# Edits to a minibinder for a Phytophthora U2A'/phosphoprotein 32 family A C-terminal domain-containing protein

Target sequence: MVAQDGSSVFTSTTITETTGEAEHEQIQEIEVIFGTFGRIGGNALDKCKNLQKLTMVNCNLEVISNLEPVGASLVHLCLSNQNITRMSGLSSLRQLRHLYLQQNRISRIEGLERFCD

Starting binder, 76 residues: GVEIYLTVFYEGYEFNFPLISEGDAIYNYDFETGEYYEVKEDDEDDEEEEDPRARARRRLVRILFRVFRRWLRNNR

Structure prediction before any mutation:
């Protein structure tokens, strides 16, 4: 068994196991409840070109990253009840209309250094 | 527009926000009045506010306004 000296990683295999769909370009919605993933892997969403809704709840996610592949399609992102401490990694989501980050531990908001008001 | 719901820990307090964009305007929810209000770019410093939690909330709202406005510009 792999040691738990770090969080598991959400991967393309996770998507197949959760949705039952091996052709990821066919997936429009992913919903994962009660996982153990510290981050989304760098290639996890590469084939999810038509993903519109991503929900991960109670998955122990610690960071928001690697969402660029779904930036042109994702409309709804729910990452409630995780361990996220920094609101970041969302700049590529150009179609997003609903973002849920309740029940996290956000104490840092990215972009303050680069704001030129 | 875009709707954002988040919980933020700032200066030792927990705050919850529903933020909504409408065109170029950004609205925040006031839980005490039950109404949305438009966040202004030039909100004044509230050093006169006696309630430390309320002061912290106003500073946080300014931060969120800047971040959300930047994000909206990138989402066009």
């Amino acid at each position: 068994m792999v040691a738990q000296d770090g969080s598991s990683v959400f991967t393309s295999t996770t998507i197949t196991e959760t949705t039952g769909e091996a052709e990821h370009e066919q997936i429009q919605e992913i919903e994962v409840i009660f996982g153990t993933f510290g981050r989304i892997g760098g290639n996890a969403l590469d084939k999810c070109k038509n993903l519109q809704k991503l929900t991960m709840v109670n998955c122990n996610l610690e960071v928001i990253s690697n969402l660029e592949p779904v930036g042109a399609s994702l409309v709804h992102l729910c990452l409630s009840n995780q361990n996220i401490t920094r609101m970041s990694g969302l700049s590529s989501l150009r179609q997003l209309r609903h973002l849920y980050l309740q029940q996290n531990r956000i104490s840092r908001i990215e972009g303050l250094e680069r704001f030129c008001d | 527009g875009v709707e954002i719901y988040l919980t933020v820990f700032y200066e030792g307090y927990e705050f919850n926000f529903p933020l909504i964009s409408e065109g170029d305007a950004i609205y925040n929810y006031d839980f005490e009045t039950g109404e949305y209000y438009e966040v202004k770019e030039d909100d004044e410093d509230d050093e006169e506010e006696e309630d430390p939690r309320a002061r912290a909330r106003r500073r946080l709202v300014r931060i969120l306004f800047r971040v959300f406005r930047r994000w909206l510009r990138n989402n066009r």

All structures and outcomes here were predicted by computation, and none was measured.

## Step 1: E50P and N74R

The binder's Glu50, in a loop, had no lasting target contact, while its helical Asn74 grazed the target's Ser91 and Arg94. With E50P and N74R introduced, predicted affinity rose, and both edits entered the running best.

Arg74 formed a salt bridge with the target's Asp117, lay against Cys116 and hydrogen-bonded to that residue's backbone. Pro50 stayed clear of the target. Arginine's reach and charge offer a plausible explanation, although neither edit was tried alone.

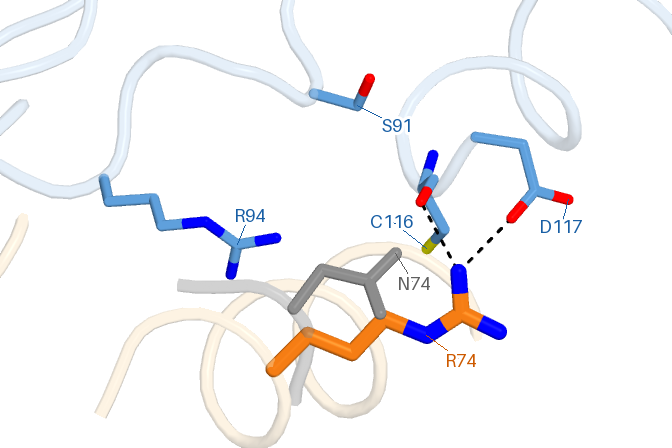
N74R near the target's Ser91, Arg94, Cys116 and Asp117, with the old side chain gray, the new one orange and target residues blue. In every panel, a dashed line is a polar contact in that particular model; the text goes by what most predictions agree on, which may be fewer bonds.

## Step 2: L60F

Leu60, in the binder's helix, only brushed the target's Leu112. When it came to L60F, modelled binding got far worse, and leucine stayed.

Phe60 reached the target's Ile109, but the binder's Tyr10 lost that residue, and its Leu64 lost Leu112. The ring may have disturbed the neighbouring packing.

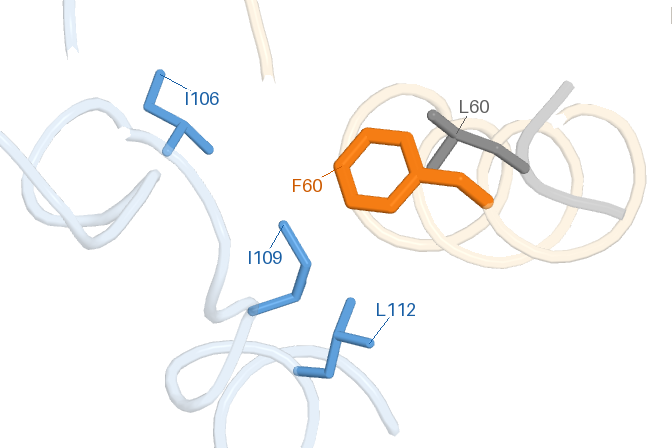
L60F with the target's Ile106, Ile109 and Leu112.

## Step 3: L6Y and R74K

Leu6, in the binder's first strand, rested against the target's Leu101, while Arg74 engaged Cys116 and Asp117. Together, L6Y and R74K greatly weakened predicted binding and were discarded.

No reliable binding pose emerged. Tyrosine may have crowded a site suited to leucine, or lysine may have failed to reproduce arginine's hydrogen bonding.

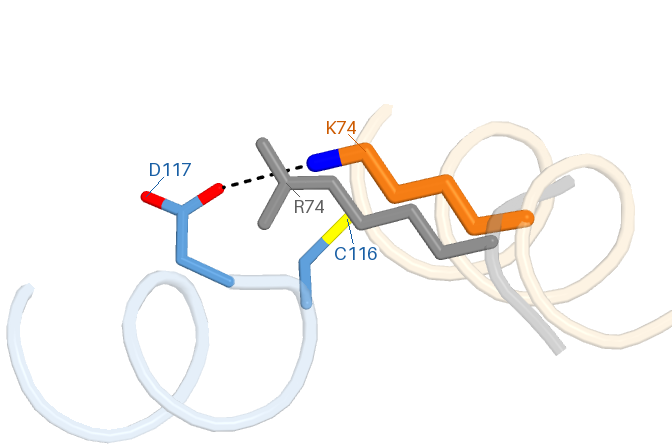
R74K with the target's Cys116 and Asp117.

## Step 4: L6E and R70K

The binder's Leu6 touched the target's Leu101, and its helical Arg70 lay against Cys116. With L6E and R70K introduced, computed affinity fell steeply, and neither was kept.

The binder could not be placed with confidence. Burying a carboxylate among hydrophobic side chains is costly, which makes Glu6 a suspect, but the effect of Lys70 was not separated.

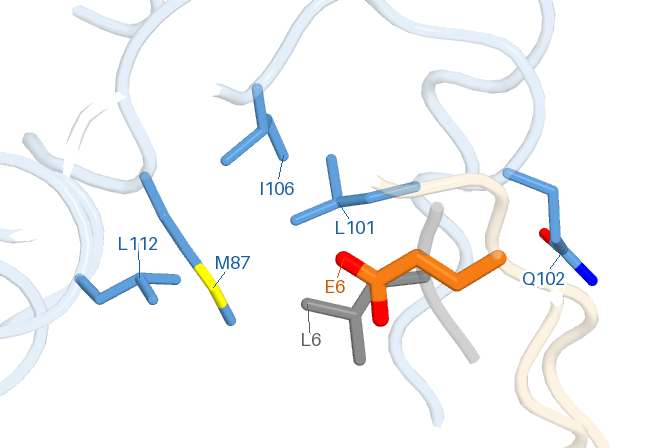
L6E laid onto the earlier design's pose, with the target's Met87, Leu101, Gln102, Ile106 and Leu112.

## Step 5: I4P

Ile4, in the binder's first strand, nestled against the target's Leu99 and Phe115. For I4P, predicted binding became far worse, so isoleucine remained.

The modelling found no dependable pose. Proline lacks an amide hydrogen and bends strands, so it probably disrupted the backbone pairing that the binder's flanking Glu3 and Tyr5 made with the target.

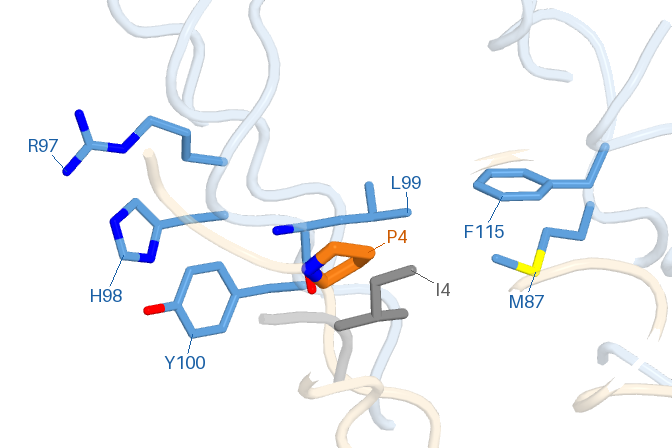
I4P laid onto the earlier design's pose, with the target's Met87, Arg97, His98, Leu99, Tyr100 and Phe115.

## Step 6: L6M

This edit changed only the binder's Leu6, the partner of the target's Leu101. L6M weakened predicted binding and was dropped.

Met6 kept Leu101 and added the target's Met87. Elsewhere, the binder's Ile4, Phe9 and Tyr10 lost contacts while its helix gained some. Leucine's compact, branched shape may seat the strand better than a flexible chain, a reading consistent with the tyrosine and glutamate variants.

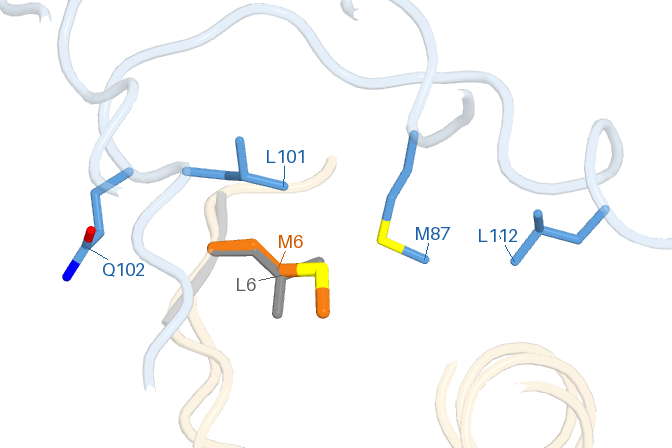
L6M with the target's Met87, Leu101, Gln102 and Leu112.

## Step 7: V8I

Val8, further along the binder's strand, sat against the target's Ile106. With V8I introduced, expected affinity held roughly steady, and valine was retained.

Ile8 only skimmed the target's Ile106 and Leu112. The extra carbon apparently fitted without adding useful packing.

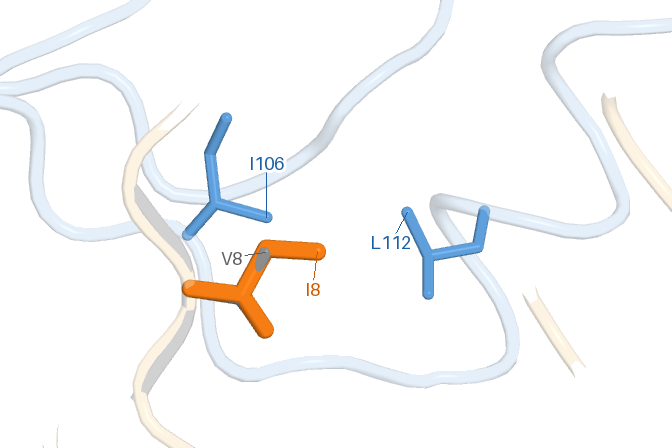
V8I with the target's Ile106 and Leu112.

## Step 8: P18K

Pro18, in the binder's second strand, had no persistent target contact. When it came to P18K, predicted binding got better, and the edit joined the running best.

Lys18 also stayed off the target, but the binder's Glu3 gained packing and a hydrogen bond with the target's Tyr100. Removing proline may have regularized the binder's sheet and so steadied the binding strand.

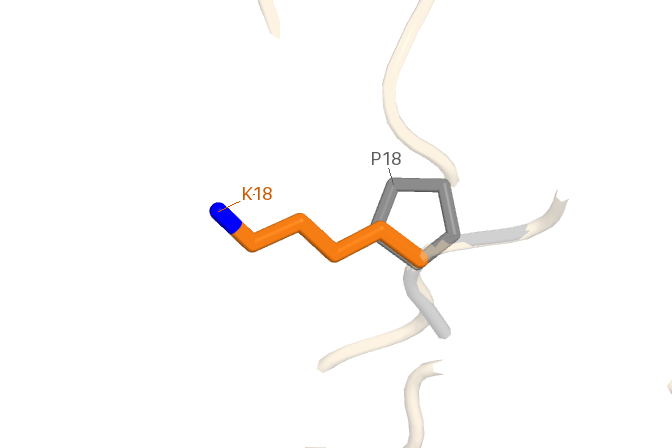
P18K, with no target residue close enough to be drawn.

## Step 9: E48D

Glu48, in an acidic binder loop, made no regular contact with the target. E48D left computed binding essentially unchanged and was not adopted.

Asp48 was equally uninvolved. Shortening a remote side chain while keeping its charge presumably altered little.

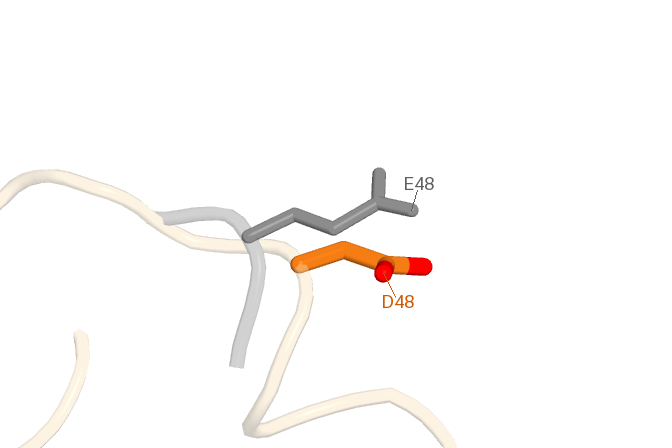
E48D, with no target residue within drawing range.

## Step 10: W71V

Trp71, in the binder's helix, spanned the target's Leu96, Phe115 and Cys116. With W71V introduced, predicted affinity fell, and tryptophan stayed.

Of those partners, Val71 kept only Phe115, and the binder's Leu64 and Asn75 lost the target's Leu112 and Arg94, respectively. Valine was probably too small to cover the hydrophobic surface beneath the indole ring.

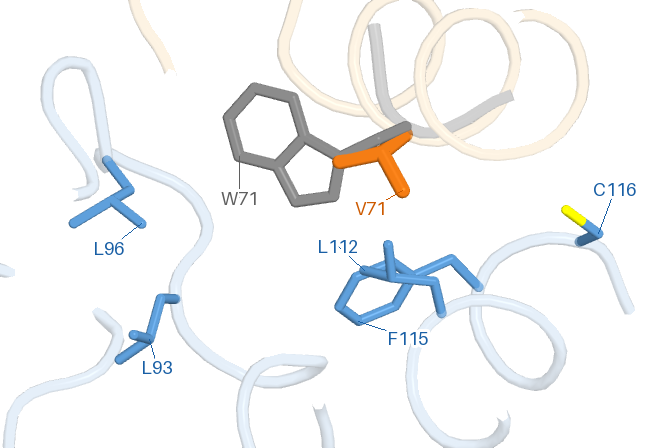
W71V with the target's Leu93, Leu96, Leu112, Phe115 and Cys116.

## Step 11: I20L

Ile20, in the binder's second strand, had no sustained target contact. For I20L, modelled binding got far better, and the variant became the running best.

Leu20 likewise stayed off the target. The binder's Trp71 regained a hydrogen bond to the backbone of the target's Leu90, while its Glu3 and Phe9 lost packing against Tyr100 and Arg105. These shifts do not explain so large a gain, though better packing within the binder is a possibility.

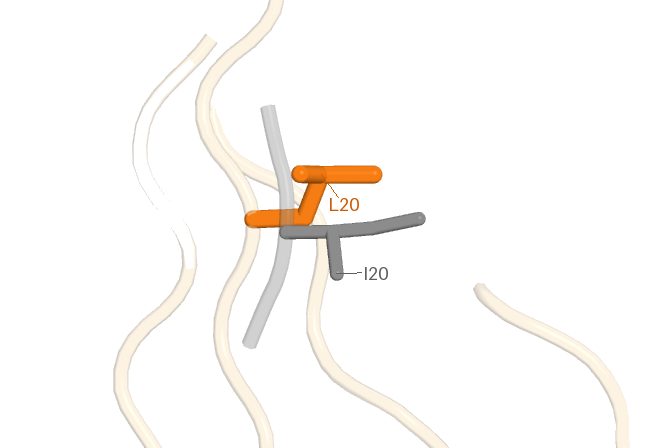
I20L, with no target residue near enough to be shown.

## Step 12: L60Y

The binder's Leu60 still made only glancing contact with the target's Leu112. L60Y sharply weakened predicted binding and was set aside.

Tyr60 pressed against Leu112, but the binder's Tyr10 lost the target's Ile109, as it had with L60F. Both results suggest that an aromatic ring here unsettled nearby packing despite making a contact of its own.

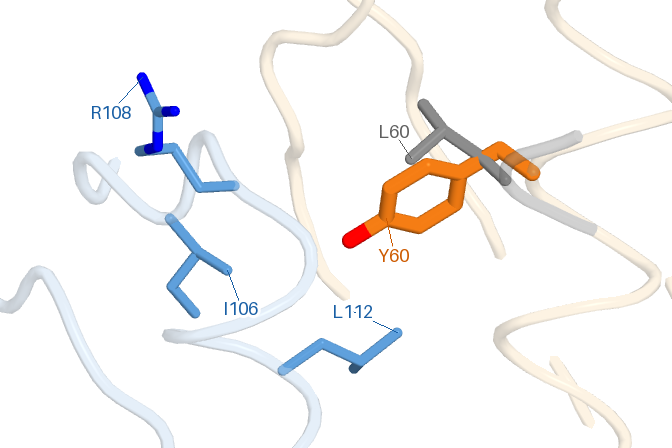
L60Y with the target's Ile106, Arg108 and Leu112.

## Step 13: T7R and F68L

The binder's strand residue Thr7 leaned on the target's Gln102 and hydrogen-bonded to the backbone of Gln103, while its helical Phe68 grazed Phe115. With T7R and F68L introduced, computed affinity plunged, and both were discarded.

No trustworthy pose was obtained. Arginine may have been unable to replace threonine's short-range hydrogen bond, or leucine may have loosened the binder's core.

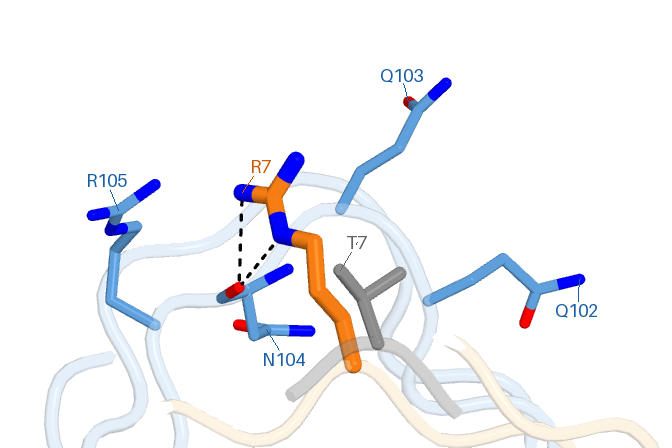
T7R with the target's Gln102, Gln103, Asn104 and Arg105.

## Step 14: F68Y and R76K

The binder's Phe68 and terminal Arg76 lightly touched the target's Phe115 and Arg94, respectively. When it came to F68Y and R76K, predicted binding got much worse, and the running best stood.

Both new residues kept those faint contacts. The binder's Trp71 lost its hydrogen bond to the target's Leu90, and contact with Cys116 passed from the binder's Val67 to Trp71. The helix may have shifted, but the contacts explain little of the loss and single out neither edit.

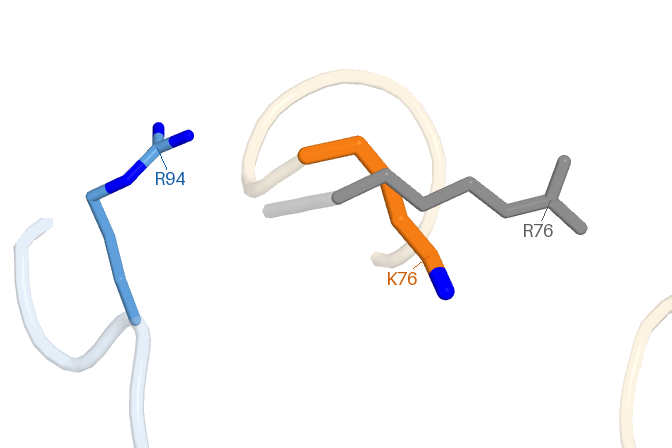
R76K with the target's Arg94.

## Step 15: T7F

The binder's Thr7, which met the target's Gln102 and the backbone of Gln103, was now edited alone. T7F greatly weakened modelled binding, so threonine remained.

Phe7 still lay against Gln102, but the hydrogen bond was gone, and the binder's Val67 lost the target's Cys116. Taken with T7R, this suggests that the polar loop favored a short side chain bearing a hydroxyl.

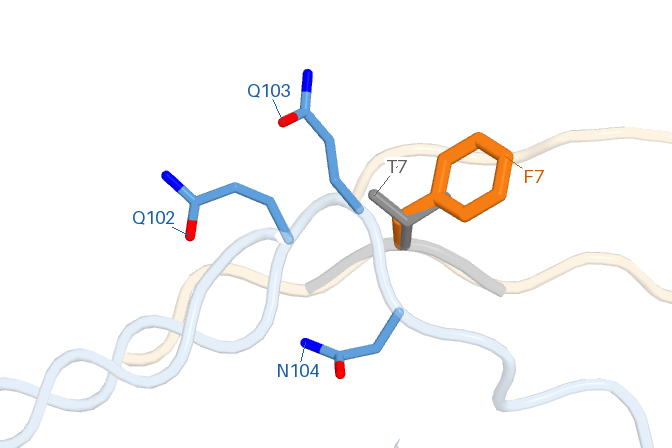
T7F with the target's Gln102, Gln103 and Asn104.

## Step 16: Y5H

The binder's Tyr5 paired its backbone with the target's Leu99 and Leu101 and rested on Tyr100 and Gln102. With Y5H introduced, predicted affinity stayed about level, and tyrosine was kept.

His5 preserved these contacts and added a hydrogen bond to Gln102, while the binder's Glu3 lost its bond to Tyr100. The gain and loss may have cancelled.

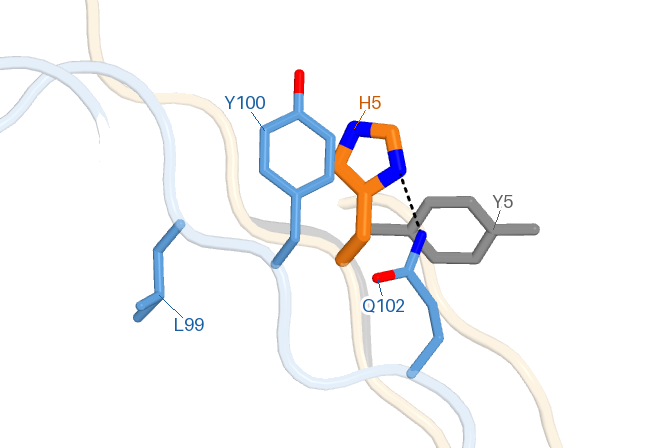
Y5H with the target's Leu99, Tyr100 and Gln102.

## Step 17: I4V

The binder's Ile4 touched the target's Leu99 and Phe115. For I4V, expected binding stayed about where it was, and the edit was not carried forward.

Val4 held Leu99 but no longer reached Phe115. Unlike proline, valine suits a strand, so backbone geometry probably mattered more than the lost contact.

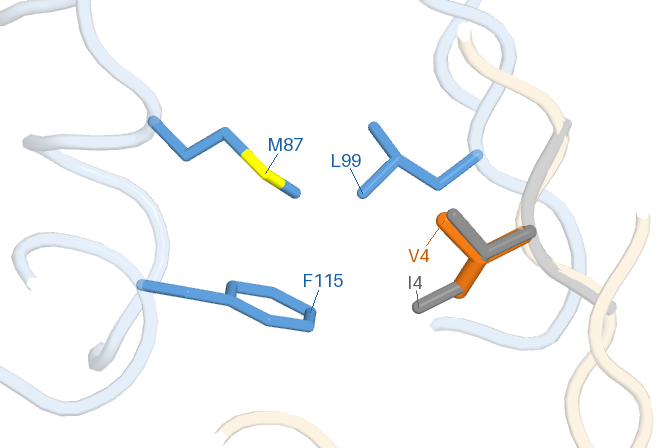
I4V with the target's Met87, Leu99 and Phe115.

## Step 18: F9L

The binder's Phe9 paired through its backbone with the target's Ile106. F9L left predicted binding much the same, and phenylalanine stayed.

Leu9 maintained the pairing and touched the target's Ser107. The ring appeared dispensable where the main chain supplied the contact.

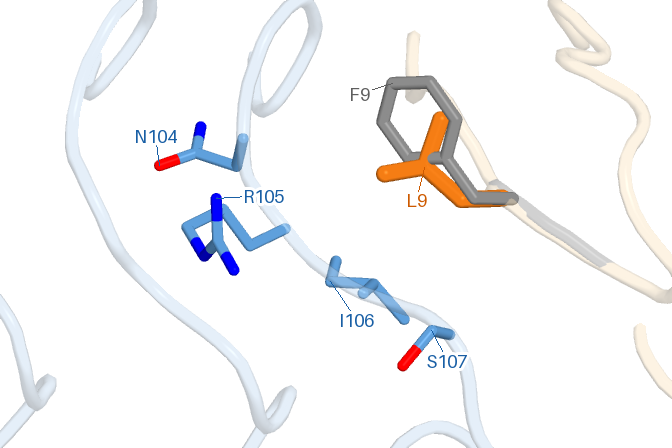
F9L with the target's Asn104, Arg105, Ile106 and Ser107.

## The final design

The best design overall came from step 11 and carried P18K, I20L, E50P and N74R. It was predicted to bind far better than the starting binder, with a confidently modelled interface.

Final sequence: GVEIYLTVFYEGYEFNFKLLSEGDAIYNYDFETGEYYEVKEDDEDDEEEPDPRARARRRLVRILFRVFRRWLRRNR

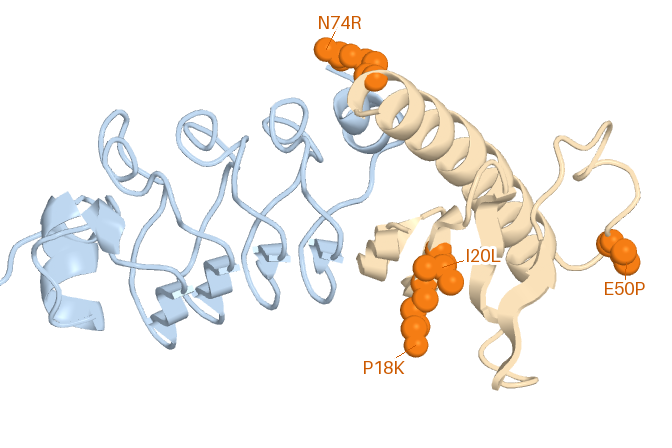
The final complex, with the target pale blue, the binder pale orange and side chains that differ from the start as orange spheres.

## What this target wants from a binder

The predictions favored an unbroken binder strand, with Glu3, Tyr5 and Phe9 pairing along the target's backbone at Arg97, Leu99, Leu101 and Ile106. Side chains had some latitude: isoleucine or valine served at binder positions 4 and 8, tyrosine or histidine at 5, and phenylalanine or leucine at 9. The models preferred leucine at 6, against the target's Met87 and Leu101, and threonine at 7, bonded to the backbone of Gln103.

On the binder's helix, the favored design placed the aliphatic Ile63, Leu64 and Val67 over the target's hydrophobic Ile109, Leu112 and Phe115. The large Trp71 covered the target's Leu96 and Phe115 and bonded to the backbone of Leu90. Arginine appeared to suit binder position 74, beside the target's Cys116, although it was never tested alone.

The predictions argued against proline in the binding strand, aromatic rings at binder positions 7 and 60, methionine at 6 and a small residue at 71. Changes at 68 fared poorly too, but only in company with other edits. Away from the target, the models favored Lys18 and especially Leu20, which suggests that the strand supporting the interface deserves as much attention as the contacts themselves.